The target is a DUF4351 domain-containing protein from Cylindrospermopsis raciborskii.

Target sequence: KNAIAFFSWIRDRFVKKAIAMVIRQLTRRLGELSEQRLGQIRQLSVPQLEALAESLLDFRQISDLEAWLK

Starting nanobody, numbered sequentially along the chain: QVQLQESGGGLVQAGGSLRLSCTTSGLAYSFNVLSWFRQAPGEEREFVGAIDWSSGRTDYADSVKGRFTISRDNAKNTFYLQMNSLKTEDTAVYYCAALARDPDNPFRLEYYWGQGTQVTVSS

Computed backbone of the complex, before any changes:
């Protein structure tokens, strides 16, 4: 098995951890998220997750997240 | 600052064994993959093997599989390359490397490299 497969696994695991970190921060600020919103967040790219992580600092209510995700 | 330092290189006869050490500092434990690479003169740097620090999952290049083993000592912030059944083709400078979160941007991974240690396998 070559290193490409191992590093692909590492990158996928890194993305999953990034998603989990963002979801924990959103849950702390806004409370529990619907499965629809969780699904949307899990599909974001790493640059989008980074942008969300910065924007969420200003979120006050769930509608702020809903507007960001549109 | 992330720093890596290799030690344990030297001269060994073919068929022999050698253990390299890589001592790390400045790594965050939230995400680290530790690797060994090697480079012979006139060749490109070649992947040897890696360990995911948190899970302990390892992977190795086919050329060393079954002969080389990576292990870790969390208490010493050190990981090792045990090299058995050495061949002359294993002669190279061996580098340890870490794939870790960028301290300035936790959404980015960066590679950090050691200085290298020479391994020479004589026939």

Every structure and every effect on binding described here was predicted by computer, and none was measured.

The first design carried D52N in CDR2 of the nanobody, where the aspartate lay against target W9 and formed a salt bridge with target R13. It was predicted to bind more weakly than the starting sequence, which remained the incumbent. The variant could not be placed reliably on the target. Asparagine has nearly the shape of aspartate but no charge, so the loss of the ion pair was the likely cause.

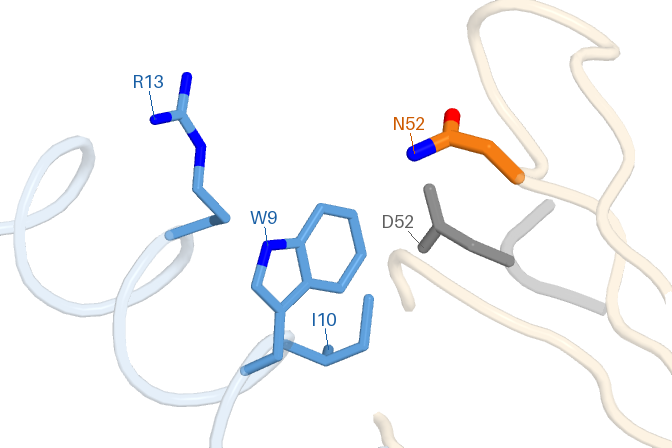
D52N near target W9, I10 and R13, with the old side chain in gray, the new one in orange and target residues in blue. Here and below, any dashes link polar atoms that lie close in one sampled model; some don't hold up in repeat predictions, and the text doesn't count them.

R57H changed another CDR2 residue that rested on target W9. The predicted effect was negative, and again no dependable binding mode emerged. Arginine can lay its long chain and flat, charged tip across a tryptophan ring, which the shorter, mostly neutral histidine may have been unable to imitate.

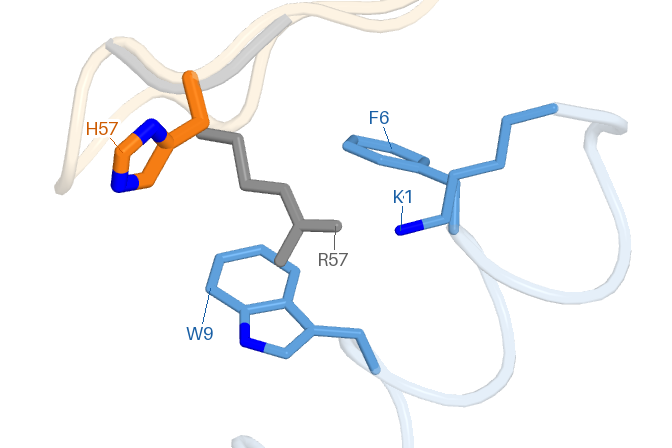
R57H laid onto the earlier design's pose, with target K1, F6 and W9.

In CDR1, F31I replaced a phenylalanine that nestled among I10, R13, F14 and K17 on a target helix. Computed binding went down, and the position of the nanobody became uncertain. Isoleucine is hydrophobic too, but a broad ring was probably needed to span these two helical turns.

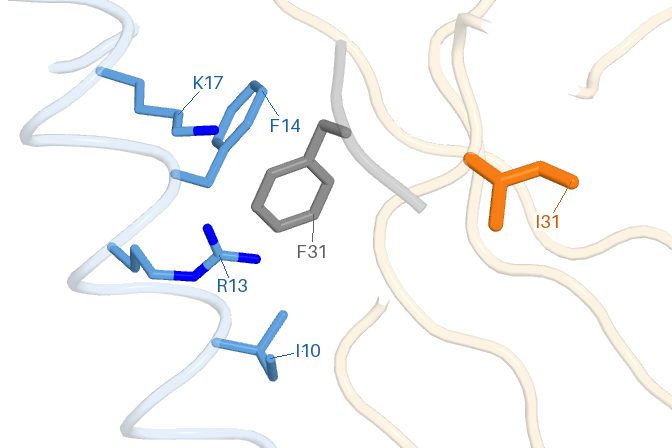
F31I superimposed on the earlier pose, with target I10, R13, F14 and K17.

The next design introduced S54E at a CDR2 serine that was hydrogen bonded to target R13. It was predicted to bind more tightly and became the incumbent. The glutamate formed salt bridges with both R13 and K17 of the target. These basic residues sit one turn apart on the same helical face, and a longer, negatively charged side chain appeared well suited to reach the pair.

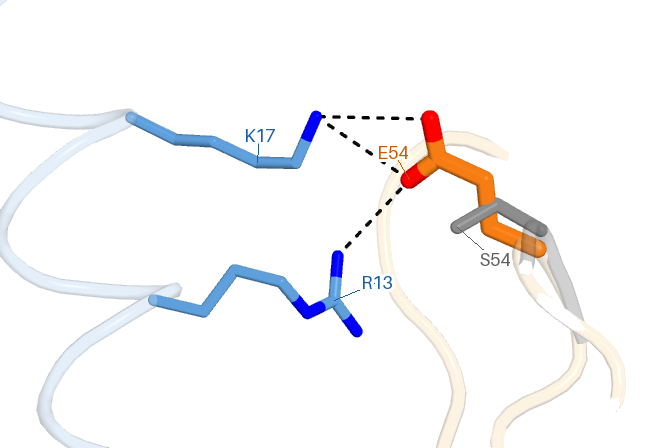
S54E with target R13 and K17.

N105S shortened a CDR3 asparagine that made a hydrogen bond to target E50. The mutation was predicted to be damaging and was dropped. The serine had no persistent contact with the target, suggesting that its hydroxyl reached the carboxylate less easily than the amide had.

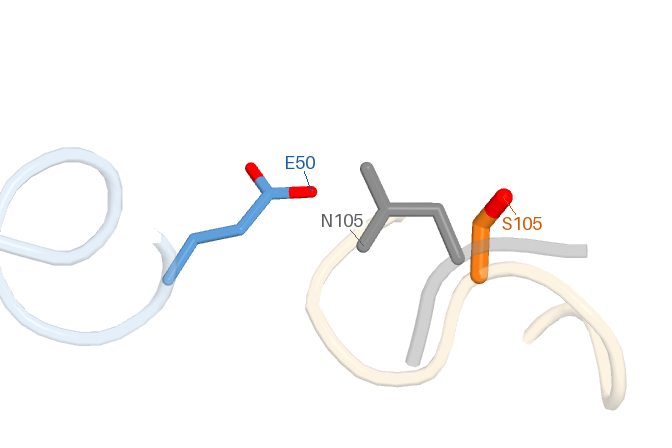
N105S with target E50.

V33A trimmed a CDR1 valine that sat against the hydrophobic target residues F6, F7 and I10. This design was predicted to bind more weakly than the incumbent. The alanine only grazed I10, and although binder E54 gained some contact with target R13, binder F31 lost its hold on target I10, R13 and F14. The valine thus seemed both to fill its own space and to help seat the nearby ring.

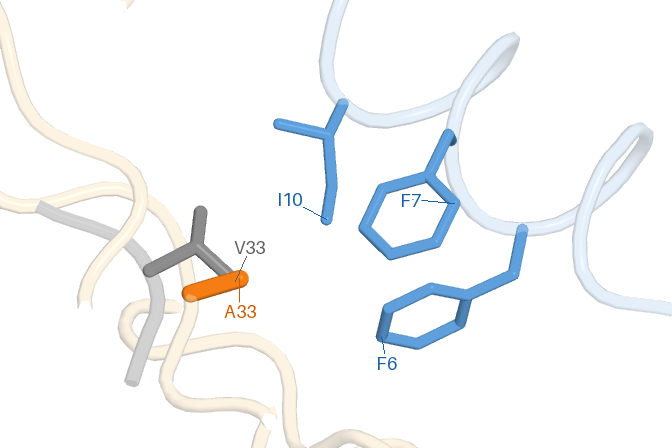
V33A with target F6, F7 and I10.

With L109A, the mutation fell on a CDR3 leucine that leaned on target F14. Computed binding dropped sharply, leaving no trustworthy model of the complex. Binder F31 also touched that phenylalanine, so removing the leucine may have opened a gap in a hydrophobic cluster shared by the two loops.

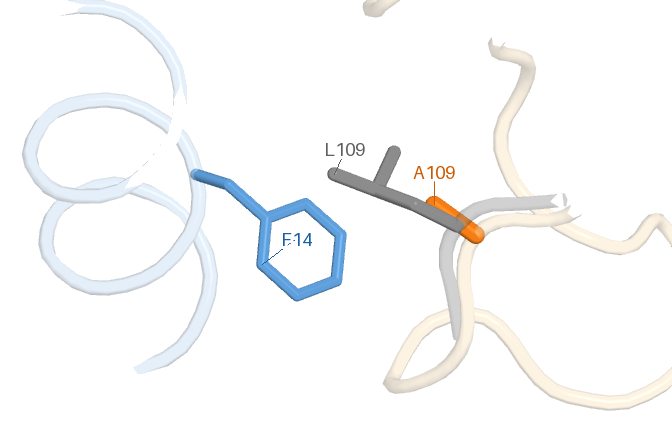
L109A with target F14.

A50F put an aromatic ring in CDR2 where an alanine had been in contact with target F6. The predicted effect was strongly negative, and the nanobody found no well-defined position. If a methyl group already reached the target here, there was presumably no room for a ring.

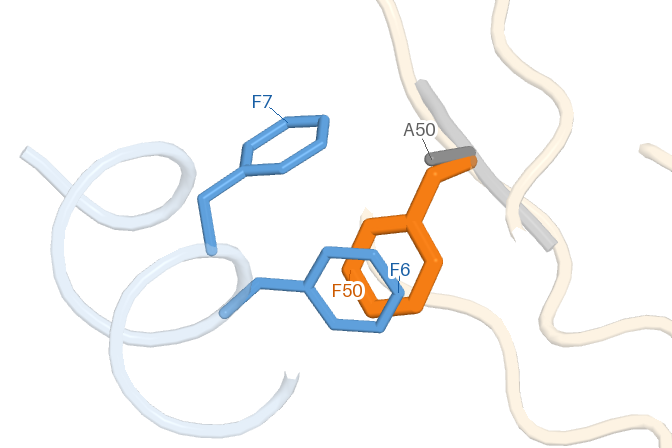
A50F overlaid on the earlier pose, with target F6 and F7.

S55L enlarged a CDR2 serine that only brushed target W9. It was predicted to be tolerated, with no clear gain, and the incumbent was retained. The leucine did settle against target W9 and R13, but binder F47 lost contact with target A3, and binder L99 with target F7. Packing gained in one place may have been offset in another.

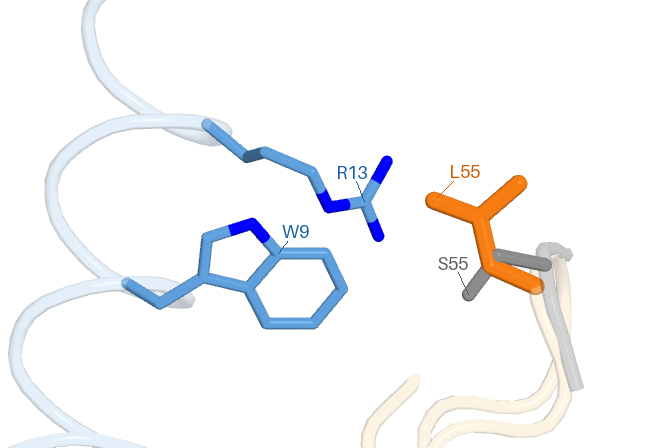
S55L with target W9 and R13.

One design combined N32A in CDR1 with R101P in CDR3. In the incumbent, the asparagine had no lasting contact with the target, and the arginine only skimmed target F14, K17 and M21. Computed binding went up, and both mutations were carried forward. The alanine remained out of contact and the proline lightly touched F14, so new packing did not explain the gain. Removing a positive charge near target K17 or stiffening CDR3 could have helped, but neither mutation was tested alone.

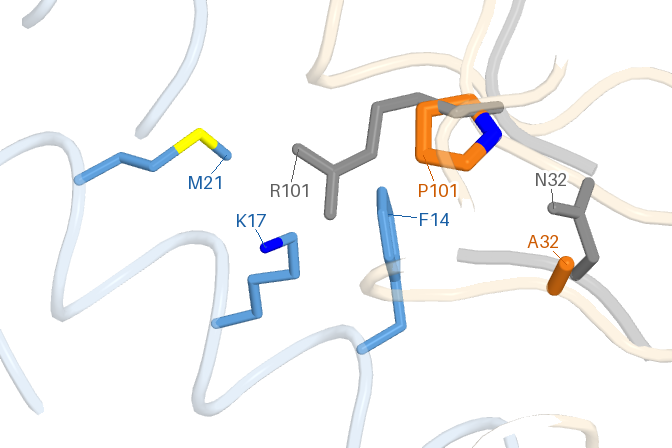
R101P and N32A, with target F14, K17 and M21.

F31I and V33A were then made together, replacing the ring that lay on target I10, R13, F14 and K17 and the valine that met target F6 and I10. The pair was predicted to be damaging. I31 made no sustained contact, and A33 only skirted target F7 and I10. Binder A50, D52 and E54 picked up contacts, but binder D52 and R57 slipped off target W9, and binder F107 off target M21. The interface apparently shifted without making up for the smaller side chains, in keeping with the earlier single mutations.

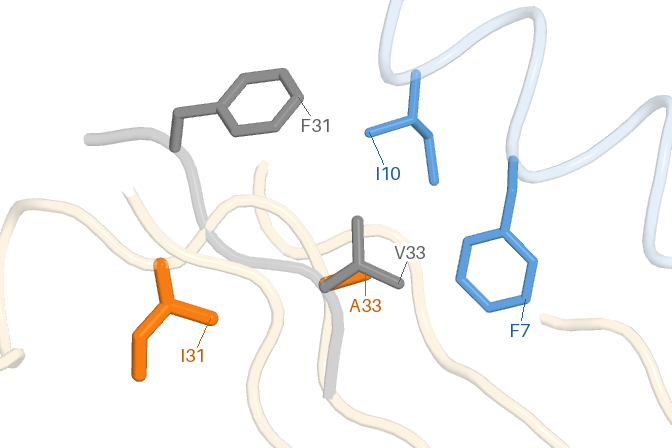
F31I and V33A with target F7 and I10, the old binder laid onto the new pose.

W53R exchanged a CDR2 tryptophan that had no regular contact with the target. The mutation was predicted to be advantageous, and this design took over as the incumbent. The arginine did not engage the target either, so the contacts left the gain unexplained. An indirect effect on the loop holding binder D52 and E54 was one possibility.

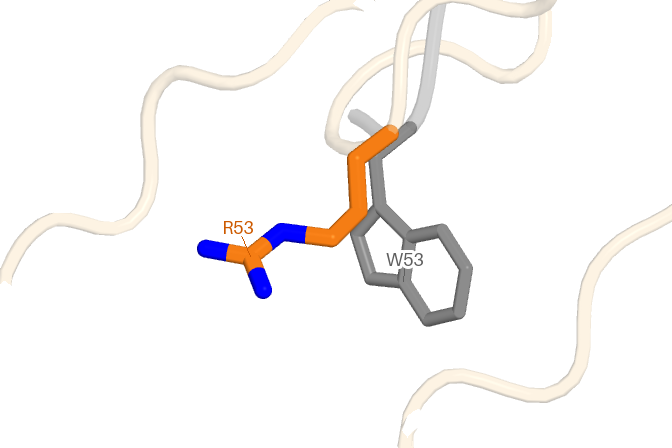
W53R, with no target residue close enough to be drawn.

N105S was tried again on this background, where the asparagine still donated a hydrogen bond to target E50. The predicted effect was negative. The serine made only glancing contact with E50, and binder R108 lost its salt bridge to the same glutamate, while binder F107 gained a contact with target V46. The asparagine may have helped organize CDR3 around that acidic residue.

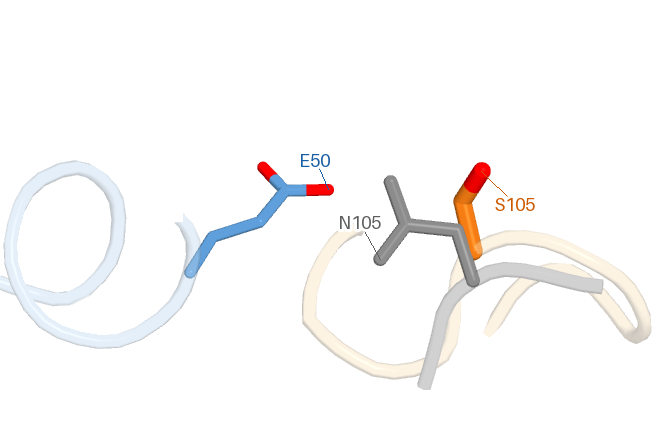
N105S beside target E50.

Another design paired V33A with N105S, altering the valine on target F6, F7 and I10 and the asparagine bonded to target E50. It was predicted to bind more weakly. This time the serine kept the hydrogen bond, so that bond was within its reach in some poses. The alanine scarcely met F7 and I10, and binder F31 again came away from target I10, R13 and F14, despite new contacts from binder F47, A50 and E54. The pattern resembled V33A alone, although the loss could not be apportioned between the mutations.

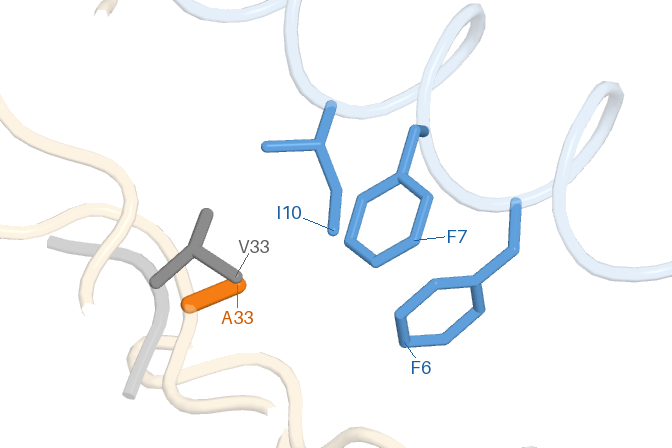
V33A with target F6, F7 and I10.

D104R reversed the charge of a CDR3 residue that made no stable contact with the target. Computed binding fell, and the aspartate was kept. The arginine also stayed clear of the target, so the contacts offered no explanation, though a charge reversal can disturb a loop or act at a distance.

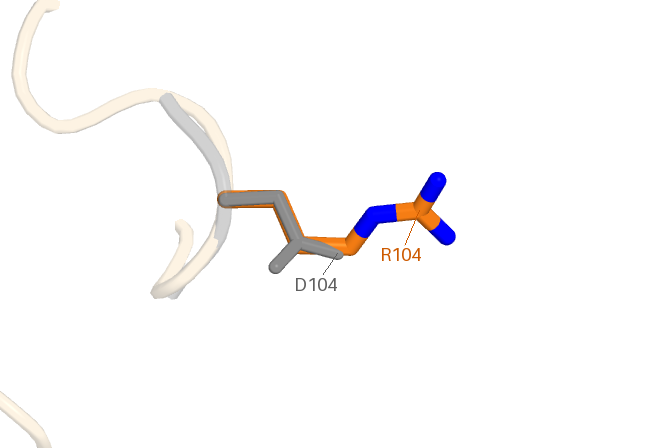
D104R, with no target residue near enough to show.

V33A was next combined with E110A, removing the valine's contacts with target F6, F7 and I10 along with a CDR3 glutamate that did not engage the target. The design was predicted to bind much more weakly. A33 made only marginal contact with target F7 and I10, and A110 made no steady contact. Binder F47, A50 and D52 gained contacts, while binder F31 once more lost target I10, R13 and F14. The drop exceeded that of the other V33A designs, hinting at a supporting role for the glutamate, but E110A was never examined by itself.

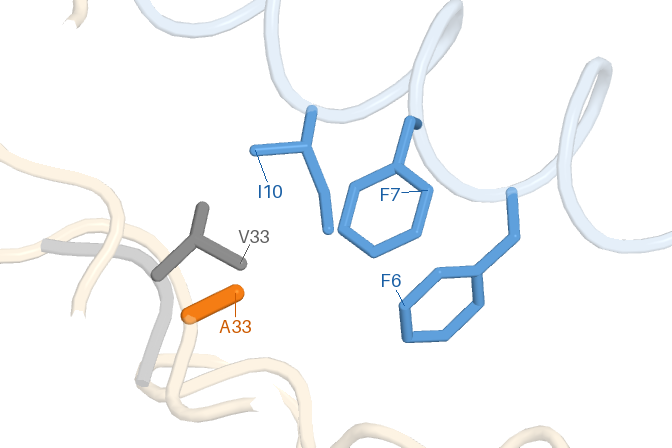
The V33A mutation among target F6, F7 and I10.

F31I was revisited alone in the incumbent, whose phenylalanine still covered target I10, R13, F14 and K17. It was predicted to be severely damaging. The isoleucine failed to stay on the target, and in CDR3, P106 lost target M21 and R108 lost its salt bridge to target E50. New contacts from binder D52, E54 and L99 evidently did not compensate. Such distant changes suggested that the ring helped set the orientation of the whole nanobody.

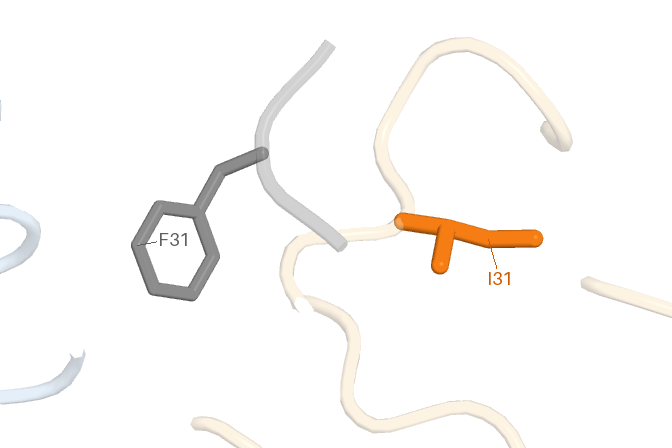
F31I with the old binder laid onto the new pose and no target residue close enough to be drawn.

F107Y added a hydroxyl to the CDR3 ring lodged among target A18, M21, V22, L49, E50 and A53. Computed binding was essentially unchanged, and the incumbent stayed. Tyrosine touched the same residues, so the ring probably did the work, with the hydroxyl accommodated at no net benefit.

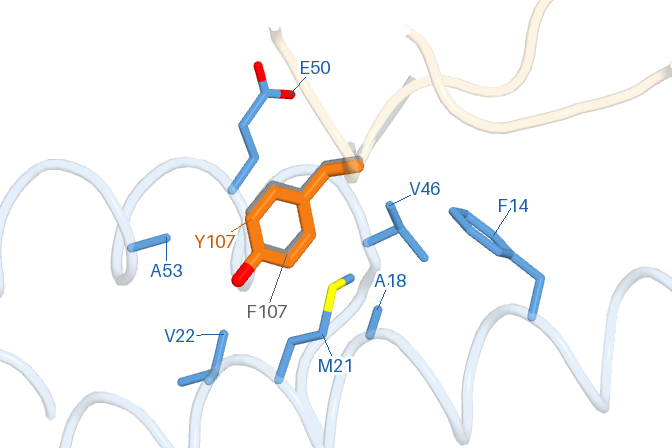
F107Y with target F14, A18, M21, V22, V46, E50 and A53.

D52W replaced the CDR2 aspartate that touched target W9 and I10 and paired with target R13. Computed binding fell steeply, and no convincing complex was obtained. Like asparagine, tryptophan gave up the charge, and its bulk probably added crowding against the helix.

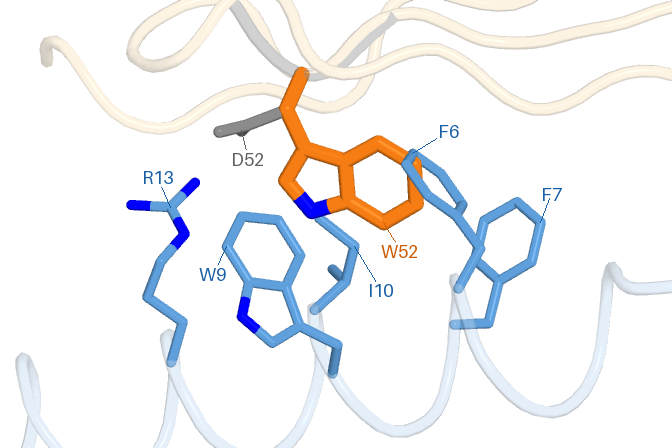
D52W placed on the earlier pose, with target F6, F7, W9, I10 and R13.

The best design overall was the incumbent carrying N32A, W53R, S54E and R101P. It was predicted to bind far more tightly than the starting nanobody, although its modelled interface was only moderately certain.

Final sequence: QVQLQESGGGLVQAGGSLRLSCTTSGLAYSFAVLSWFRQAPGEEREFVGAIDRESGRTDYADSVKGRFTISRDNAKNTFYLQMNSLKTEDTAVYYCAALAPDPDNPFRLEYYWGQGTQVTVSS

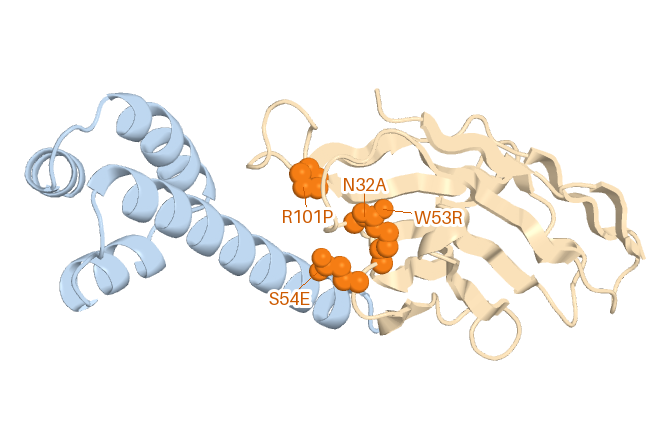
The final complex, with the target in pale blue, the binder in pale orange and the side chains that differ from the start as orange spheres.

Against this target, the predictions favor closely fitted hydrophobic side chains along the helical face formed by target F6, F7, I10 and F14: an aromatic ring at binder position 31, valine at 33, a small residue at 50 and leucine at 109. They favor acidic residues at binder 52, facing target R13, and at binder 54, reaching both target R13 and K17, with arginine at binder 57 lying over target W9. In CDR3, phenylalanine or tyrosine at 107 suits the largely hydrophobic site around target A18, M21, V22, L49 and A53, while binder N105 and R108 supply polar partners for target E50.

Binder A32, R53, P101 and D104 are worth retaining on the predictions, even though contacts do not account for them and A32 and P101 were only tested together. The changes predicted to be unfavorable are shrinking binder 31, 33, 105 or 109, forcing bulk into 50 or 52, neutralizing 52, and placing histidine at 57 or arginine at 104. Extra contact, as with leucine at binder 55, did not by itself improve computed binding.